# Substitutions in a minibinder against a bacterial mRNA interferase

The target was a bacterial mRNA interferase.

Target sequence: MPLRGEVWTVNLNPTQGHEQAKERPCVVLSNDVMNTRMGLSIVVPLTGTPHYLKSGRLSPALVAIFAPEGGCTKDSYAMAYQVRTVDHSRFRTQLGKLSRGTLEKIVYSVKQIIE

Starting binder, 83 residues: MNIDVNLETLSEEDRDLAFMALLWLIDATKNGDAEGAQKAVNLLMELAAKSPPGSPVRRVRVKEVERDGKLVPVYESYEYIKN

The predicted pose of the binder on its target:
Amino acid sequence: MPLRGEVWTVNLNPTQGHEQAKERPCVVLSNDVMNTRMGLSIVVPLTGTPHYLKSGRLSPALVAIFAPEGGCTKDSYAMAYQVRTVDHSRFRTQLGKLSRGTLEKIVYSVKQIIE
Amino acid sequence: MNIDVNLETLSEEDRDLAFMALLWLIDATKNGDAEGAQKAVNLLMELAAKSPPGSPVRRVRVKEVERDGKLVPVYESYEYIKN
Repeated sequence: MPLRGEVWTVNLNPTQGHEQAKERPCVVLSNDVMNTRMGLSIVVPLTGTPHYLKSGRLSPALVAIFAPEGGCTKDSYAMAYQVRTVDHSRFRTQLGKLSRGTLEKIVYSVKQIIE
Repeated sequence: MNIDVNLETLSEEDRDLAFMALLWLIDATKNGDAEGAQKAVNLLMELAAKSPPGSPVRRVRVKEVERDGKLVPVYESYEYIKN
């Protein structure tokens, strides 16, 4: 049962368009009422590849997760623009859990994309 | 139809759940997942029913479209409404 703030490897195949494909670390963003009731969760995939603005700042669509937080073996970046729902059958291995502060940054980044 | 959620009166947990249900509805609409879209709408309506009438509200606009002889909900827009 994936719970909020946990980091899991997730099978993202099949995908559409520019969505992230293959097994990839993902952060569980959905709250635990949804996680326990619905058989699916909302996740944000991670990438190992940062993207910087001309100012030198990390893109606001990415949230840095510095190793070893969340069980990440290398510095990773949550791709807020790739937020999606996934069925619980796609979850593979739990890697760890993020701090509340890092999770809140990811929620905030997703809110900025939607709102 | 309009689903109006008064976010100031909901608990922090219910406000977060409403946002998750909105994300779910948007994703289900994008993916053509009619069952998922209906479940997300039902959750938003449940949360809207828990919020007292008043302002300000967050309004989720949903339209119904015909697919395979059935009306399915489709996300349209999201806005903030003040009085």

All structures and binding outcomes described here were computed, not measured.

## N31F

Modeling suggested that, upon N31F, the binder lost much of its affinity for the target. Asn31, in the binder's first helix, had made no persistent contact with the target, and the mutant could not be placed with confidence. A bulky aromatic ring may have crowded the edge of the interface, but the contacts offered no explanation. The starting design remained the current lead.

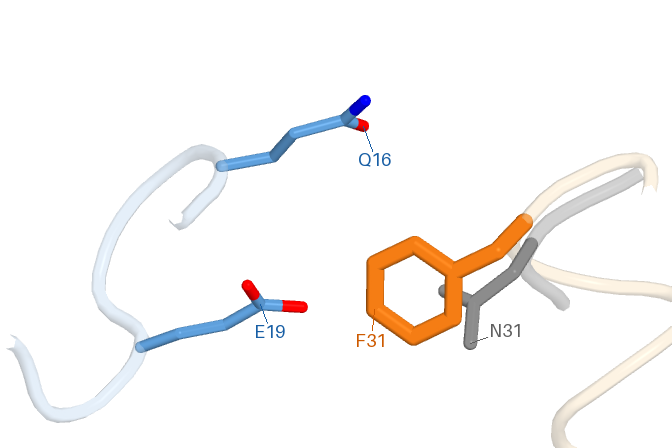
Close-up of N31F with target Gln16 and Glu19, showing the old side chain in gray, the new one in orange and target residues in blue. These views use one predicted model apiece and draw its polar contacts as dashes; the text follows the consensus of the predictions, so the two can differ.

## W24L, E64Q and L71I

Together, W24L, E64Q and L71I tightened the binder's predicted hold on the target. Trp24, in the first helix, had rested against target Met34, Met38, Leu40 and Thr85. The smaller Leu24 kept all of these except Met38, while binder Met20 newly reached target Met34 and binder Leu43 reached target Met38. Positions 64 and 71, in the second and third strands, made no lasting target contact before or after.

Removing the large indole may have let neighboring side chains settle onto this hydrophobic patch, although no substitution was tested alone. All three were carried forward in the new lead.

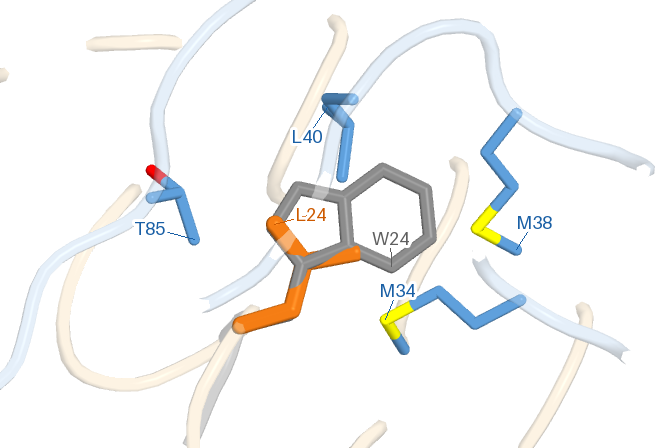
W24L shown with target Met34, Met38, Leu40 and Thr85.

## Y78H

Y78H rendered the binder more potent at binding the target, as modeled. Tyr78, in the third strand, had only grazed target Glu115, and His78 lightly touched target Ile114 instead. Nearby, binder Tyr80 came to lie against Glu115. The smaller ring may have let this strand fit better around the target's C-terminus, though such light contacts were thin evidence. The mutant became the current lead.

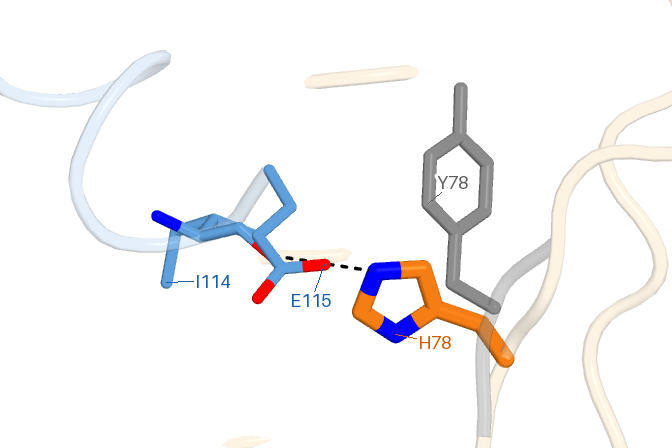
Y78H shown with target Ile114 and Glu115.

## M20Y

With M20Y, the binder was predicted to lose a great deal of affinity. Met20, in the first helix, had nestled against target Leu29, Ser30, Met34 and Ile42. Tyr20 kept these partners, added target Asn31 and formed a hydrogen bond to the backbone of Leu29.

The surrounding contacts shifted, however. Binder Glu13 and Leu17 picked up target Val33 and Met34, respectively, but binder Asp16 lost its hydrogen bond to target Asn31, Leu17 left that same residue, and binder Tyr80 left target Glu115. The rigid ring probably displaced the helix at a site where flexible methionine had fitted, outweighing the added contacts. Met20 was retained.

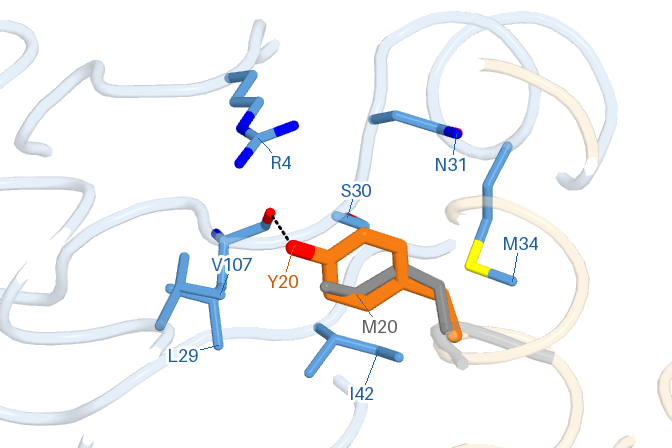
M20Y shown with target residues including Leu29, Ser30, Asn31, Met34 and Ile42.

## F19Y

F19Y left the computed hold on the target far looser than that of the current lead. Phe19, in the first helix, had lain against Val110, Lys111 and Ile114 of a target helix. Tyr19 kept the latter two but lost Val110. Binder Asp16 gained a salt bridge to target Lys111, while binder Tyr80 lost contact with target Glu115. The added hydroxyl was probably hard to accommodate on this largely nonpolar surface and shifted the ring. The lead kept Phe19.

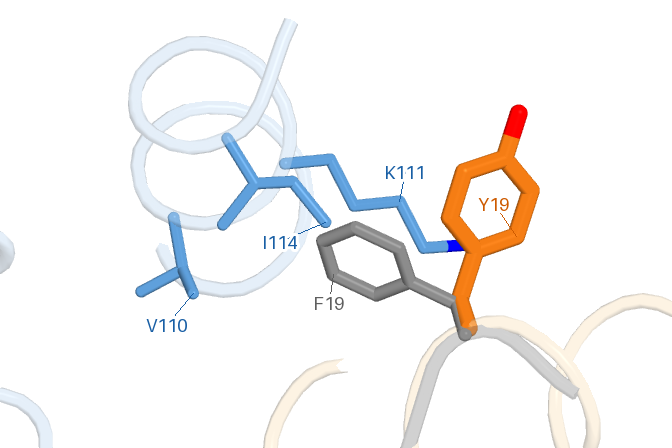
F19Y shown with target Val110, Lys111 and Ile114.

## A21M and L23I

The pair A21M and L23I made the binder more potent in its predicted binding. Both positions lay in the first helix. Ala21 had hardly reached target Met34, whereas the longer Met21 contacted both Met34 and Met38. Leu23 had touched target Ile42, Val110 and Ile114, of which the β-branched Ile23 kept only Ile42. Binder Met20 and Leu24 also lost target Met34, and binder Leu17 lost target Asn31.

Better coverage of the two target methionines was a plausible source of the gain, but the contributions of the substitutions were not separated. Both entered the current lead.

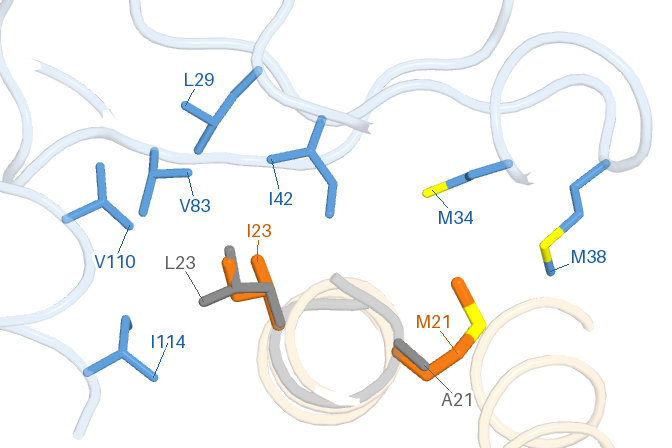
A21M and L23I shown with target residues including Met34, Met38, Ile42, Val110 and Ile114.

## R58Y

Modeling indicated that the binder gained affinity upon R58Y. Arg58, in the second strand, had formed a salt bridge with Glu115, the last residue of the target sequence. Tyr58 both hydrogen-bonded to this glutamate and packed against it. An exposed salt bridge often contributes little because it competes with water, so a less flexible side chain offering both a donor and a flat surface may have served better. The substitution was carried forward.

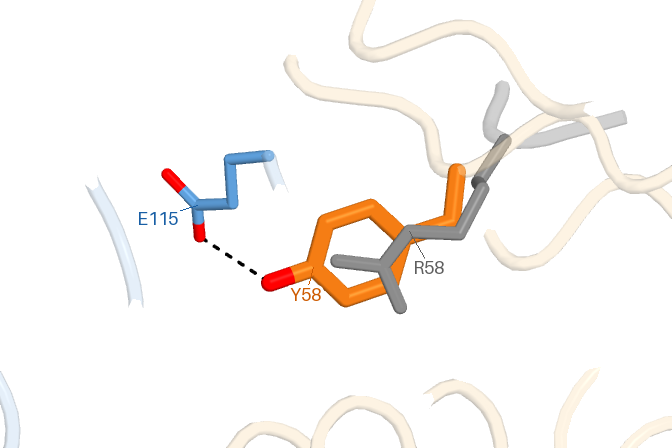
R58Y shown with target Glu115.

## L24F

L24F greatly loosened the modeled hold of the binder on the target. In the current lead, Leu24 contacted target Met34, Met38 and Thr85. Phe24 kept these and added target Leu40, but binder Phe19 lost a contact that it had by then acquired with target Glu115.

Phenylalanine reached the same four residues as the original tryptophan, and each aromatic design fared worse than its leucine counterpart. This suggested that a large ring here interfered with the seating of the helix. Leu24 was retained.

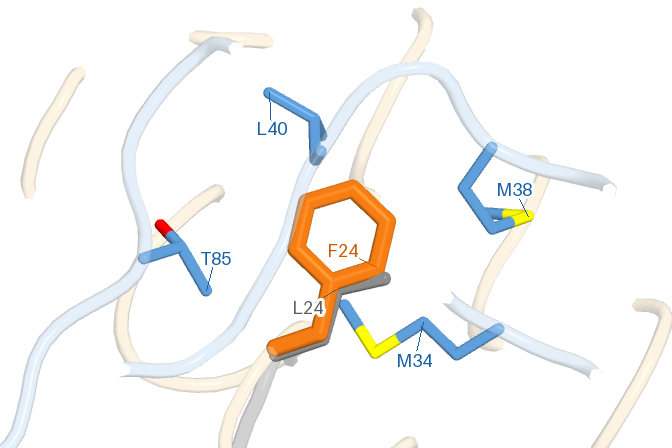
L24F shown with target Met34, Met38, Leu40 and Thr85.

## E13W

E13W rendered the binder less potent at binding the target in the prediction. Glu13, near the start of the first helix, had leaned against target Val33. Trp13 gave up that contact and only brushed target Asn31. The indole apparently found no surface on which to bury itself, so its greater hydrophobicity did not compensate. The current lead was unchanged.

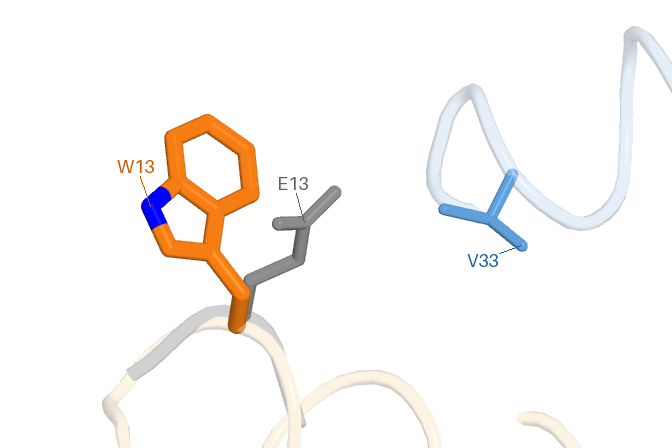
E13W shown with target Val33.

## E12L, D16A and D27F

Upon E12L, D16A and D27F together, the binder's computed affinity fell sharply. The mutant had no reliable bound arrangement, leaving only the former contacts of these first-helix residues to interpret. Glu12 had scarcely touched target Arg100. Asp16 had formed a salt bridge with target Arg4 and a hydrogen bond with target Asn31. Asp27 had lain against target Arg84 and Thr85, hydrogen-bonding to both the backbone and the side chain of Thr85.

Nonpolar side chains could not reproduce these bonds, which probably accounted for the loss, although no single substitution could be blamed. None was kept.

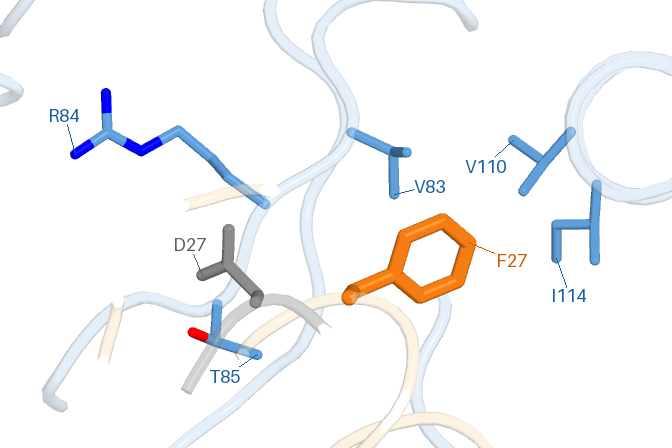
D27F shown with target residues including Val83, Arg84 and Thr85.

## Y80F

Y80F left the predicted hold on the target about as it was. Tyr80, in the third strand, had rested on target Glu115, and Phe80 did the same. The ring thus appeared sufficient for this contact, with little contribution from the hydroxyl. The current lead kept Tyr80.

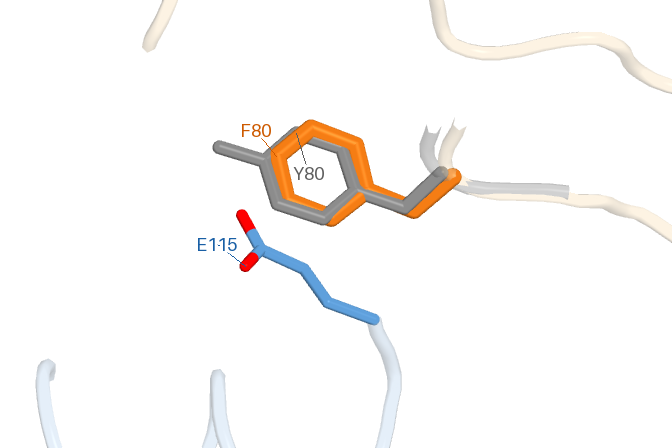
Y80F shown with target Glu115.

## K39R

As modeled, K39R made the binder neither appreciably more nor less potent. Lys39, in the second helix, had packed against target Met38. Arg39 preserved that contact and added a hydrogen bond to the Met38 backbone. The new bond may merely have replaced one to water, while either long side chain could cover the methionine. Lys39 was retained.

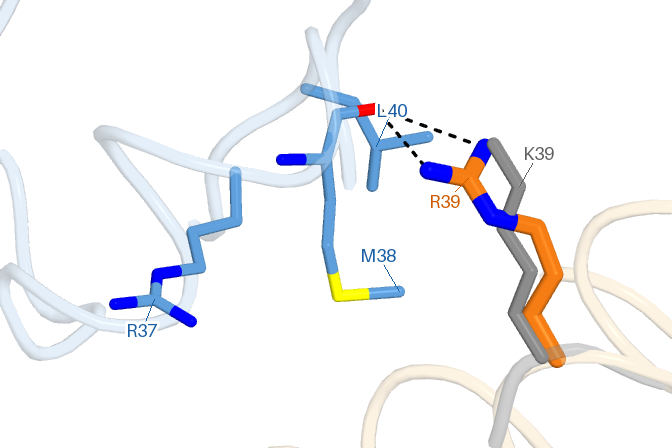
K39R shown with target Arg37, Met38 and Leu40.

## F19N

Modeling suggested a large loss of affinity upon F19N. Phe19 had spanned target Val110, Lys111, Ile114 and Glu115, and with Asn19 the binder's position on the target became uncertain. Asparagine removed most of the nonpolar surface and is also a poor helix former. Taken with F19Y, the result implied that this site favored a large side chain without polar groups. The substitution was discarded.

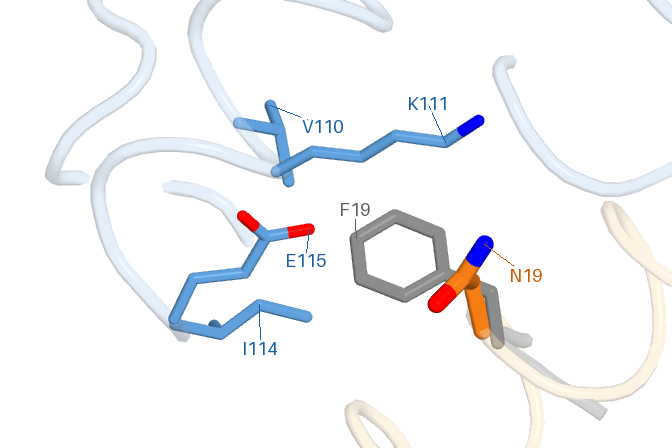
F19N shown with target Val110, Lys111, Ile114 and Glu115.

## H78V

H78V left the binder's expected hold on the target much looser. In the current lead, His78 had come to pack against target Ile114 and hydrogen-bond to its backbone. Val78 kept the packing but could not form the bond, and binder Phe19 lost target Glu115. Since histidine had also outperformed tyrosine, the position seemed to favor a compact ring with a donor at the appropriate distance. His78 was retained.

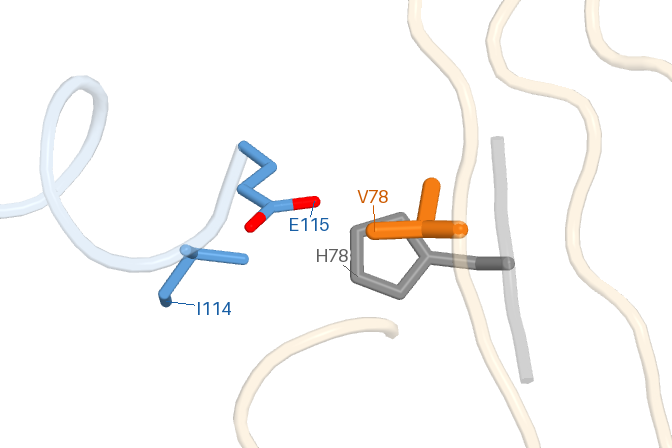
H78V shown with target Ile114 and Glu115.

## I23L, K30N and N31I

Combined, I23L, K30N and N31I lowered the binder's predicted potency. All three lay in the first helix. Ile23 by then contacted target Ile42 and Ile114, and restoring leucine added target Val110. Lys30 had formed a salt bridge with target Glu19, and binder Asn31 had lightly touched target Gln16 and Thr85, but neither replacement held a stable contact. Binder Phe19 also lost target Glu115, and binder Leu22 lost target Ile114.

The missing salt bridge or the altered packing could have caused the decline, and the substitutions were not tested separately. The current lead was unchanged.

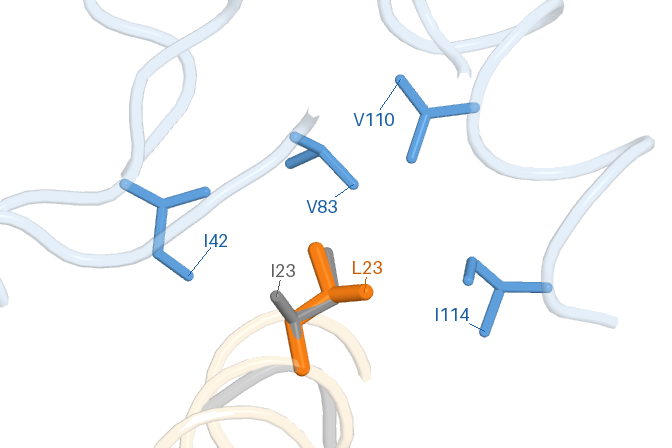
I23L shown with target Ile42, Val83, Val110 and Ile114.

## D16T, D27Y and Y80R

With D16T, D27Y and Y80R, the binder was predicted to lose much of its affinity. No dependable placement was found for the mutant. Previously, binder Asp16 had bonded to target Arg4 and Asn31, binder Asp27 to target Thr85, and binder Tyr80 had rested on target Glu115.

Threonine and tyrosine can form hydrogen bonds but lack the charge and shape of aspartate. Both mutants that replaced the two aspartates fared very poorly, suggesting that at least one served as an anchor, although Y80R may also have contributed. None of the three was adopted.

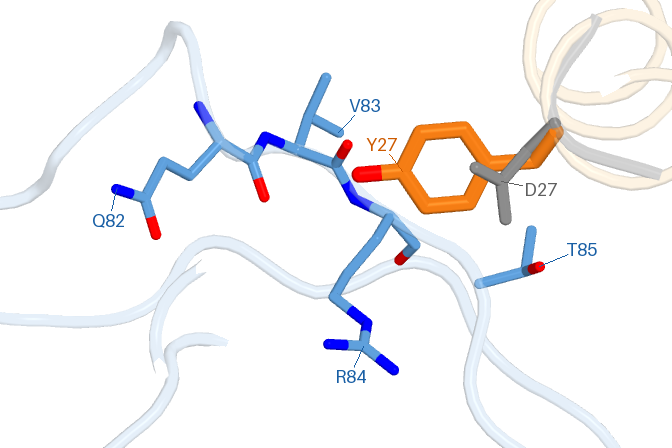
D27Y, with the mutant overlaid on the earlier design's pose, shown with target Gln82, Val83, Arg84 and Thr85.

## Final design

The best design overall was the lead obtained with R58Y, which carried A21M, L23I, W24L, R58Y, E64Q, L71I and Y78H. It was predicted to bind far better than the starting design, and its interface was modeled with confidence.

Final sequence: MNIDVNLETLSEEDRDLAFMMLILLIDATKNGDAEGAQKAVNLLMELAAKSPPGSPVYRVRVKQVERDGKIVPVYESHEYIKN

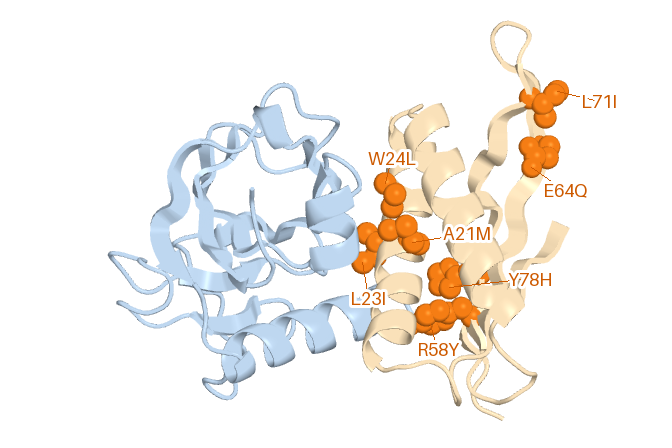
The final complex, with the target in pale blue, the binder in pale orange and side chains that differ from the start as orange spheres.

## What the predictions favored

The predictions favored a binder helix with a closely fitted nonpolar face. Phe19 suited target Val110, Lys111 and Ile114, and flexible Met20 suited target Leu29, Ser30 and Ile42. Aliphatic Met21 and Leu24 covered target Met34 and Met38, while Ile23 met target Ile42 and Ile114, though these three were introduced only in combinations.

Polar binder residues flanked this face, with Asp16 engaging target Arg4 and Asn31, Asp27 engaging target Thr85, and Lys30 pairing with target Glu19. Their individual contributions remained unresolved. At the target's C-terminus, the predictions favored rings able to donate a hydrogen bond: binder Tyr58 for Glu115 and binder His78 for the Ile114 backbone. Binder position 80 accepted tyrosine or phenylalanine, and position 39 accepted lysine or arginine.

The changes to avoid, by these predictions, were polar groups at binder position 19, the bulky aromatics tried at positions 13, 20, 24 and 31, valine at position 78, and joint replacement of the two aspartates. Added contacts did not by themselves improve predicted binding, particularly when they came at the expense of others.